Client: The target is a nucleotidyltransferase family protein from Acidithiobacillus.

Target sequence: MQDQATVVRPSKILQKHREEVLRIIAAHHATNPRVFGSVARGEDTEDSDIDILVDRQPGLTLLEQANMTEALQDLLKVHVDIITSGAPSQRFLSKALQDASPI

Starting minibinder: SMTLKEIEEELQALWDEAVFAVANATKEELQAKARETMFKLAQLMAILERKMKETEDPKDKETIRKLYIIADSLYRFADFFSGNN

Folding the sequences together gives this model.
């Protein structure tokens, strides 16, 4: 007997794949991954995006950021937005995005 | 007229400016900067869409697609600060 597939919220998909998500992010020279937006607030629906904030390490180019975005979208099958910080503004970004929480 | 390298450089500059503004600007300055950035990104995204239709080189198509991903991400980030509520 096969289990029935169900469409689940992006927040549940992210939690289910947490270890692989963290592995992909680290492989693309990014650190301190956090979710923000509706996923972080627990308000996501089946159509919601996953919004991720990361710290940029030296050498992370915009094209590599795009590669990371694609890898995460391929894994999770939902739209993913990646926001990177290249400056000490990381604390300010966390304050401005008060709902951000560690993956 | 803009090359893909010039587009990438402009995107990097807009990204750096947005992060700086989030850290340093007043609320009103941030909203104005966000709207200006969104306008510029809409223009860059339109250029990238046209280039995708005109370009046959698979490597260039791949670069265009990646730059579009970046532009869209920054557009969505700027929209968060653009003064909606």
């Amino acid at each position: 007997m096969q289990d029935q597939a169900t469409v689940v919220r992006p927040s549940k998909i992210l939690q289910k794949h947490r270890e692989e998500v963290l592995r992909i992010i680290a492989a693309h020279h990014a650190t301190n991954p956090r979710v923000f937006g509706s996923v972080a607030r627990g308000e996501d629906t089946e159509d919601s995006d996953i919004d991720i904030l990361v710290d940029r390490q030296p050498g992370l180019t915009l094209l590599e950021q795009a590669n990371m975005t694609e890898a995460l979208q391929d894994l999770l099958k939902v739209h993913v937005d990646i926001i990177t910080s290249g400056a000490p503004s990381q604390r300010f970004l966390s304050k401005a995005l008060q709902d951000a929480s560690p993956i | 007229s803009m090359t893909l390298k010039e587009i990438e450089e402009e995107l990097q500059a807009l990204w750096d400016e947005a992060v700086f503004a989030v850290a340093n600007a007043t609320k009103e300055e941030l909203q104005a900067k966000a709207r200006e950035t969104m306008f510029k990104l809409a223009q860059l995204m339109a250029i990238l869409e046209r280039k995708m239709k005109e370009t046959e080189d698979p490597k260039d198509k791949e670069t265009i697609r990646k730059l579009y991903i970046i532009a869209d991400s920054l557009y969505r980030f700027a929209d968060f600060f653009s003064g909606n509520n």

Consultant: All structures and binding effects here are computed; nothing has been measured.

Client: What does the binder substitution I69V do?

Consultant: It underperforms the starting design in silico. In the binder's third helix, Ile69 rests against target Ala66, Thr69 and Glu70, whereas valine only grazes Thr69. Binder Lys66 also loses target Leu63. Valine is probably too short here, so we keep isoleucine.

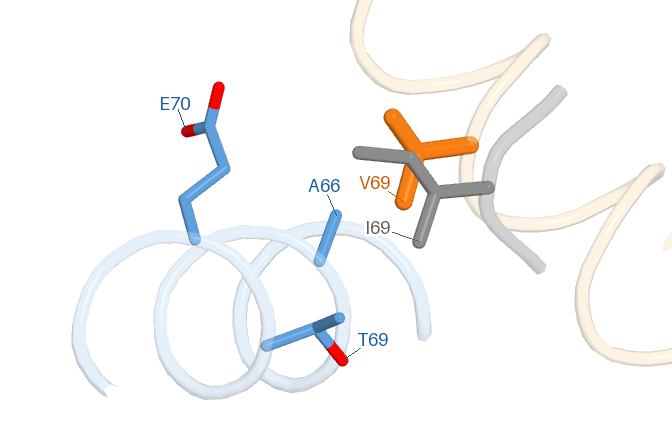
I69V beside target Ala66, Thr69 and Glu70, with the old side chain gray, the new one orange and target residues blue. Dashes in these pictures mark polar contacts in a single prediction; the text follows the consensus of the predictions, so the two can differ.

Client: And E8K together with R76V?

Consultant: This mutant underperforms badly in silico, with no reliable binding arrangement. Binder Glu8 only skims target Leu62 and Leu63, but binder Arg76 forms salt bridges with target Asp49 and Asp81 and lies against His79. Losing that positive charge is the likelier cause, though the substitutions are not separated.

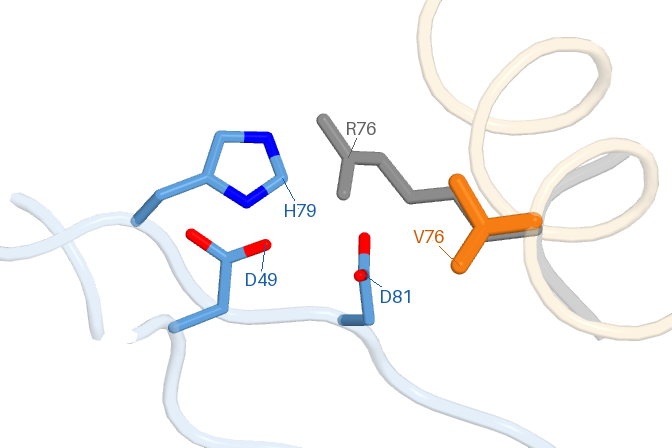
R76V, overlaid on the earlier design's pose, with target Asp49, His79 and Asp81.

Client: What about V22R?

Consultant: It underperforms by a wide margin in silico. Val22, in the binder's first helix, nestles against target Phe92 and Leu93; with arginine, no dependable complex emerges. A long, charged side chain presumably suits this greasy patch poorly.

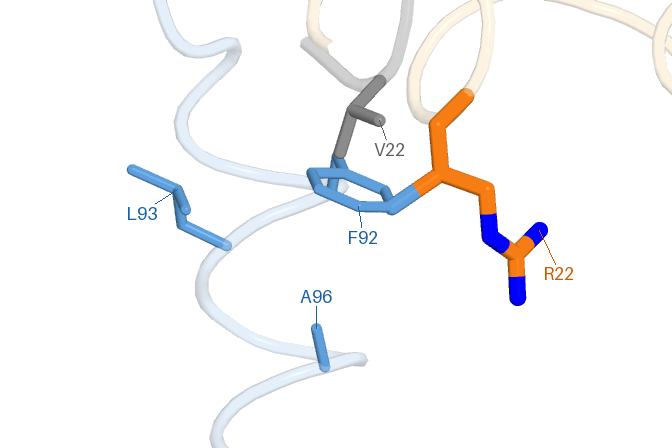
V22R near target Phe92, Leu93 and Ala96.

Client: How does A23H fare?

Consultant: In silico, it underperforms. Binder Ala23 touches target Phe92, while histidine meets Pro88 and Ser89 instead. Binder Trp15 also loses its contact with target Ile83 and its hydrogen bonds to Thr84, suggesting that the bulkier residue displaces the first helix.

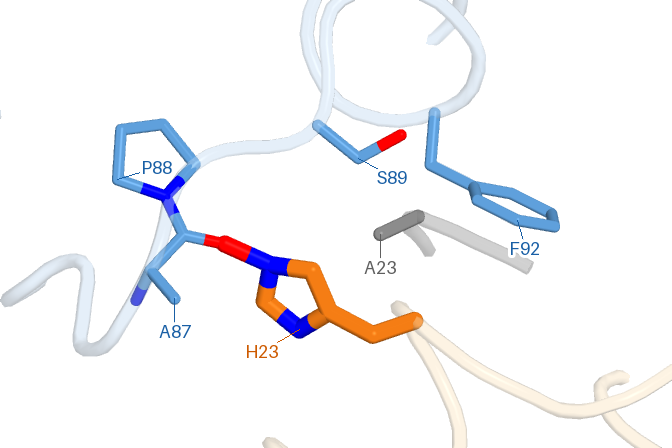
A23H with target Ala87, Pro88, Ser89 and Phe92.

Client: And L67N?

Consultant: The mutant severely underperforms in silico. Leu67, in the binder's third helix, sits against target Leu63, and with asparagine the placement becomes uncertain. A polar amide is probably a poor replacement in this hydrophobic pairing, and may weaken the helix too.

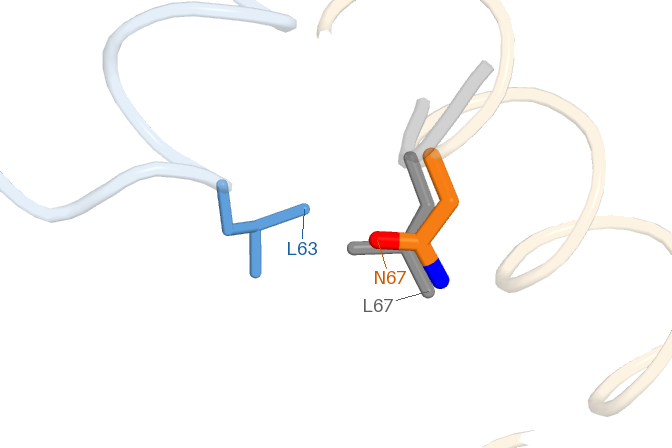
L67N beside target Leu63.

Client: What happens with I70M plus F81M?

Consultant: They match the starting design in silico and are not kept. Binder Met70 retains isoleucine's contacts with target Leu62, Gln65 and Ala66. Binder Phe81 lies on target Ala96 and Leu97, while Met81 merely brushes Ala96. Flexible, nonpolar replacements seem tolerated together.

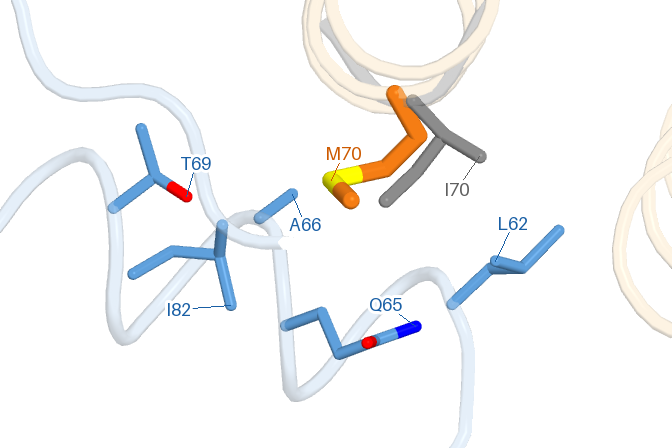
I70M among target Leu62, Gln65, Ala66, Thr69 and Ile82.

Client: And V22A with R65E?

Consultant: That pair greatly underperforms in silico, leaving no trustworthy pose. Alanine offers target Phe92 and Leu93 less surface than valine does. Binder Arg65 forms a salt bridge with target Glu70, which glutamate would be expected to repel. Either substitution, or both, could be responsible.

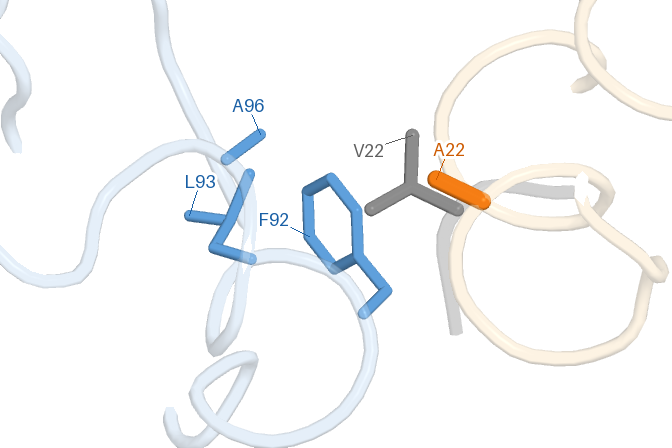
V22A near target Phe92, Leu93 and Ala96.

Client: What does F80M do?

Consultant: It outperforms the starting design in silico and becomes the working design. Late in the binder's third helix, Phe80 contacts target Leu97; methionine reaches Phe36, in a target loop, instead. Its flexible chain may settle against that ring more easily than a rigid aromatic can.

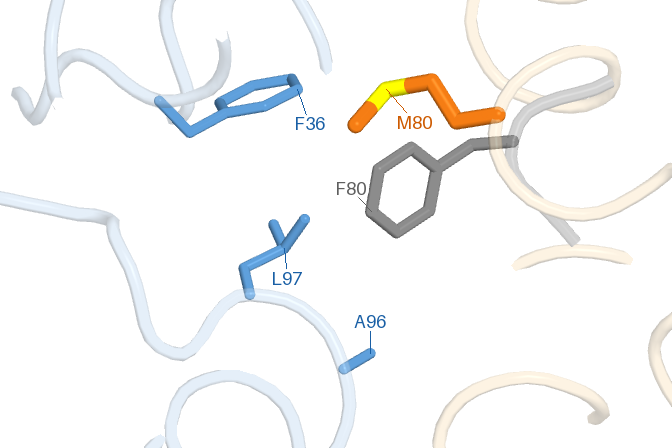
F80M with target Phe36, Ala96 and Leu97.

Client: How about N24S and I70V together?

Consultant: In silico, this mutant outperforms the working design, so both substitutions carry forward. Binder Asn24 only grazes target Lys95, and serine has no lasting partner. Binder Val70 keeps target Leu62 and Ala66, though its contact with Gln65 drops out here. Elsewhere, binder Leu11 gains target Leu62, binder Ala23 gains target Phe92, and binder Val22 trades target Phe92 for Leu93, while other contacts lapse. The helices may seat differently, but neither substitution can be credited alone.

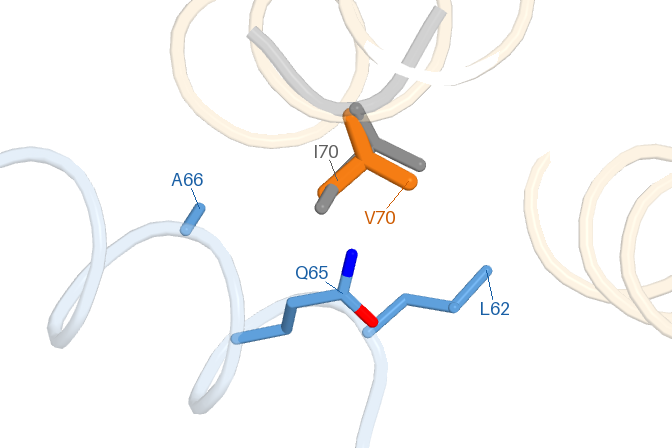
I70V beside target Leu62, Gln65 and Ala66.

Client: And W15E?

Consultant: It outperforms the working design in silico and is retained. Trp15, in the binder's first helix, leans on target Gln65 and Ile83 and hydrogen-bonds to Thr84, including its backbone. Glutamate gives up Ile83 but still bonds to Thr84, adding a hydrogen bond to Gln65 and a salt bridge with target Arg56. These polar neighbors seem better served by a carboxylate than by a large ring.

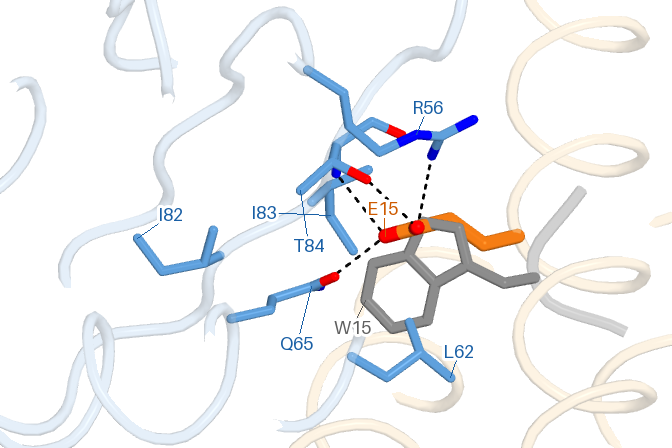
W15E among target Arg56, Leu62, Gln65, Ile82, Ile83 and Thr84.

Client: What about L11I?

Consultant: It ties with the working design in silico. Either side chain at binder position 11 touches target Leu62, as one might expect of similarly sized hydrophobic residues. Leucine stays.

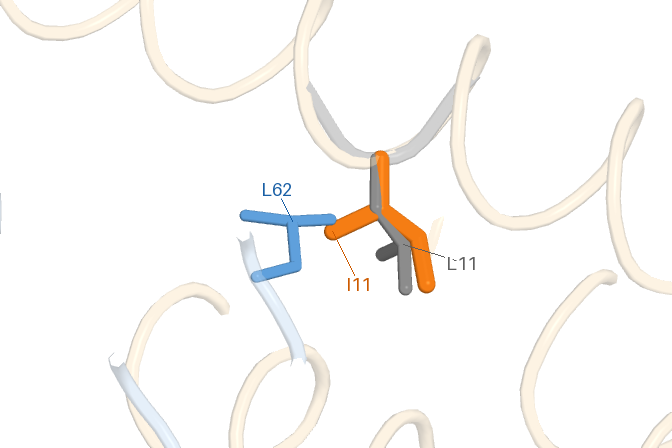
L11I beside target Leu62.

Client: And F77L?

Consultant: This substitution underperforms in silico. Phe77, in the binder's third helix, spans target Phe36, Ile83 and Leu97, but leucine misses Leu97. Binder Val19 also shifts from target Phe92 to Leu93. The broad ring probably fills this hydrophobic site better, and we keep it.

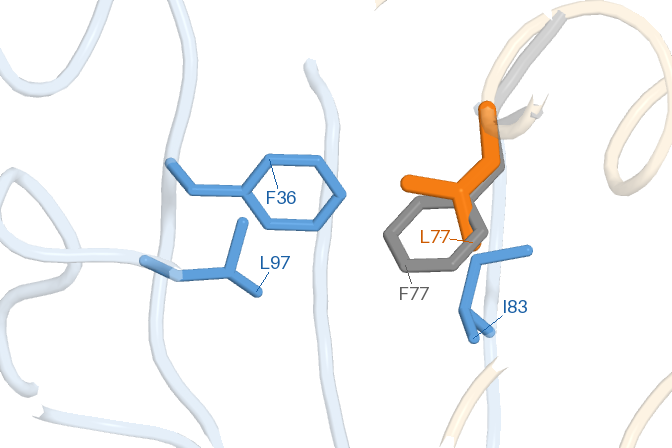
F77L with target Phe36, Ile83 and Leu97.

Client: How does L30M compare?

Consultant: It performs about equally in silico and is set aside. In the binder's second helix, leucine and methionine both hardly reach target Ala96, so this position appears peripheral.

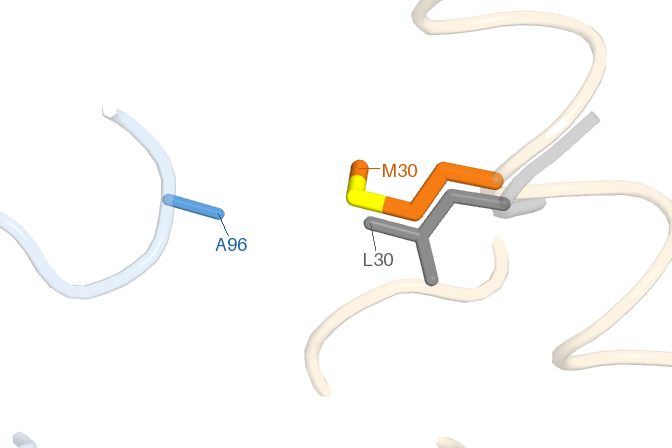
L30M near target Ala96.

Client: What about I69L with F81Y?

Consultant: The mutant is level with the working design in silico. Binder Leu69 preserves the contacts with target Ala66, Thr69 and Glu70, unlike valine earlier, suggesting that size matters more than branching. Binder Tyr81 has less contact with target Leu97 than phenylalanine does. Neither is adopted.

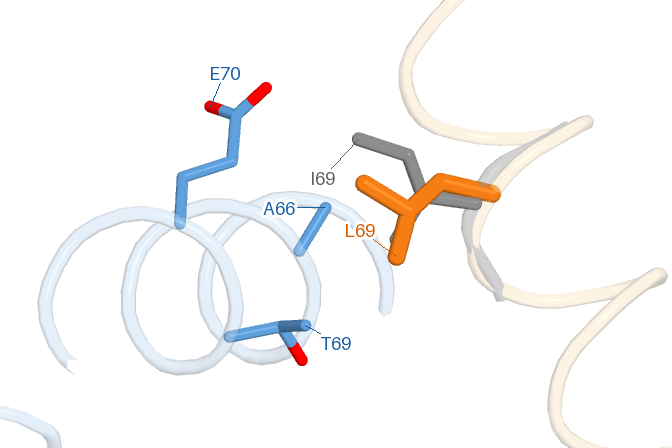
I69L beside target Ala66, Thr69 and Glu70.

Client: And V19L?

Consultant: In silico, little changes, so valine remains. Binder Val19 touches target Phe92, while leucine meets Ile83 instead. Exchanging one hydrophobic partner for another may roughly balance out.

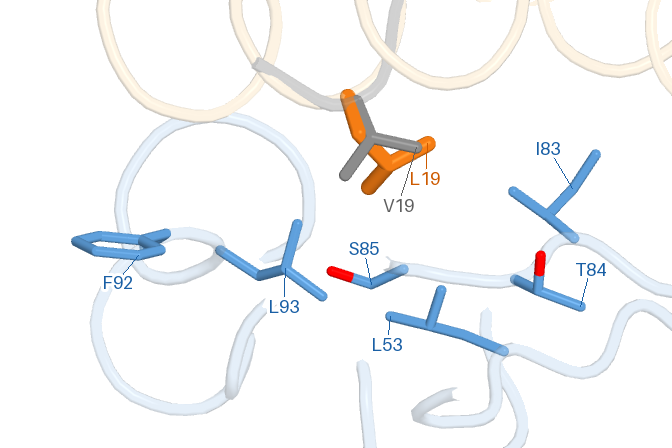
V19L among target Leu53, Ile83, Thr84, Ser85, Phe92 and Leu93.

Client: What does L11I do alongside A23G?

Consultant: The pair neither outperforms nor underperforms in silico, and is dropped. Binder Ile11 again contacts target Leu62. Binder Gly23 only skims target Phe92 and Leu93, where alanine rests on Phe92. Given the histidine result, position 23 seems to tolerate shrinking better than added bulk.

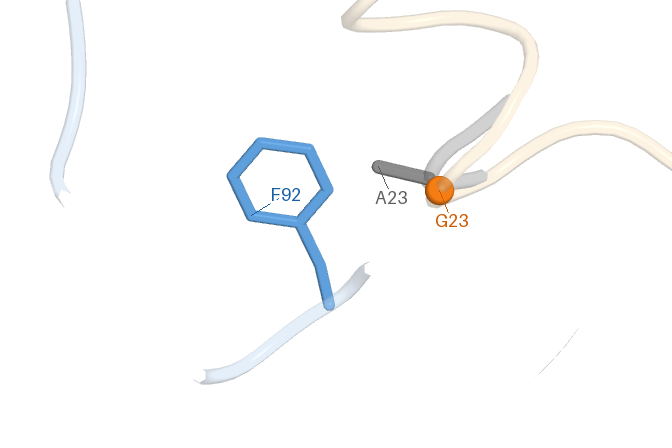
A23G beside target Phe92.

Client: How about S73T plus L74I?

Consultant: This mutant is on a par in silico, so the working design stands. Binder Thr73 keeps serine's hydrogen bond to target Asp81, consistent with both carrying a hydroxyl. At binder position 74, either residue makes only glancing contact with target Ile83.

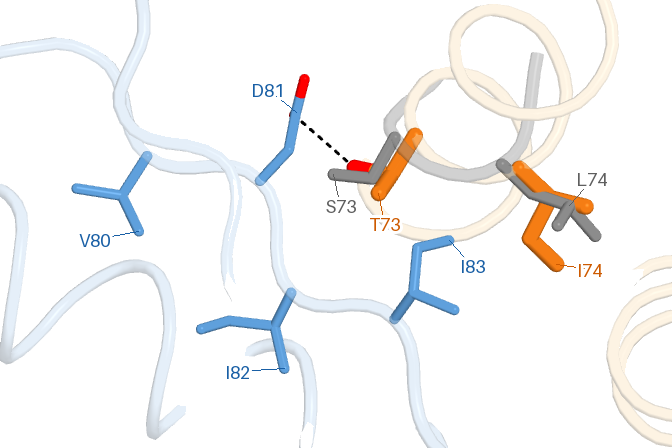
S73T and L74I with target Val80, Asp81, Ile82 and Ile83.

Client: And S73D?

Consultant: It underperforms in silico and is not kept. Binder Ser73 hydrogen-bonds to Asp81 on a target strand. Aspartate bonds instead to target Thr69 and the Ile82 backbone, but brings a negative charge close to Asp81. Repulsion and the lost hydroxyl probably outweigh the new bonds.

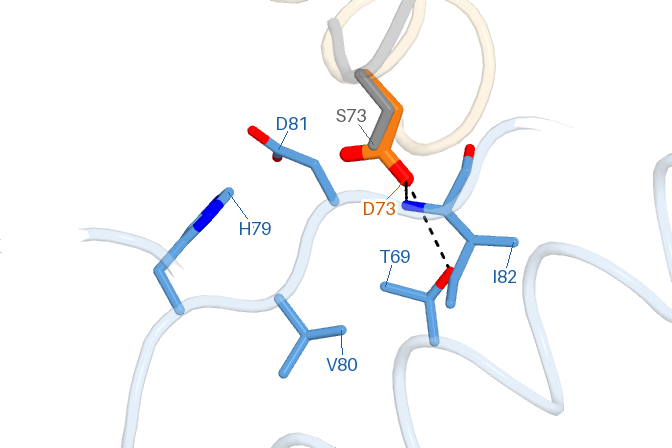
S73D among target Thr69, His79, Val80, Asp81 and Ile82.

Client: Which design is best overall?

Consultant: The one carrying W15E, N24S, I70V and F80M. It far outperforms the starting design in silico, and its interface is predicted with confidence.

Its sequence: SMTLKEIEEELQALEDEAVFAVASATKEELQAKARETMFKLAQLMAILERKMKETEDPKDKETIRKLYIVADSLYRFADMFSGNN

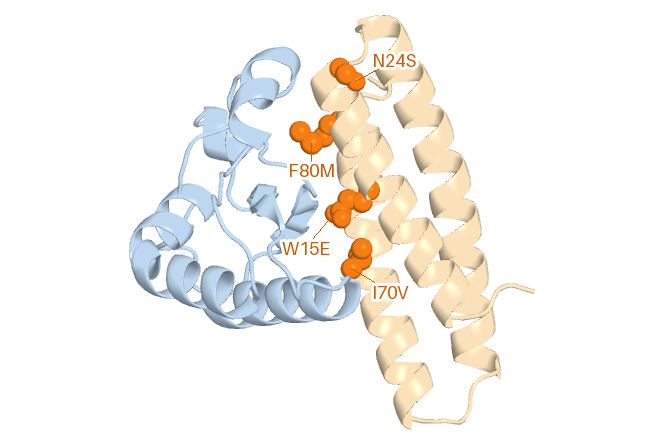
The final complex, with the target pale blue, the binder pale orange and side chains that differ from the start as orange spheres.

Client: So what does this target want from a binder?

Consultant: The predictions favor hydrophobic contacts bordered by matched polar groups, presented by the binder's first and third helices.

Along the target helix bearing Leu62, Leu63 and Ala66, they favor binder Leu67, a nonpolar residue at 70, and isoleucine or leucine at 69. Target Phe36, Ile83 and Leu97 suit binder Phe77, with a flexible Met80 against Phe36. Around target Phe92 and Ala96, the first helix does well with valine at 22 and a small residue at 23.

Among polar contacts, the predictions favor binder Glu15 facing target Arg56, Gln65 and Thr84, and a hydroxyl at binder position 73 facing target Asp81. Binder Arg76, paired with target Asp49 and Asp81, and binder Arg65, paired with target Glu70, look worth keeping, although neither is changed alone.

Binder positions 11, 19, 30, 74 and 81 appear to allow conservative substitutions. The predictions disfavor arginine at 22, a bulky histidine at 23, a polar amide at 67, smaller side chains at 69 or 77, and a negative charge at 73.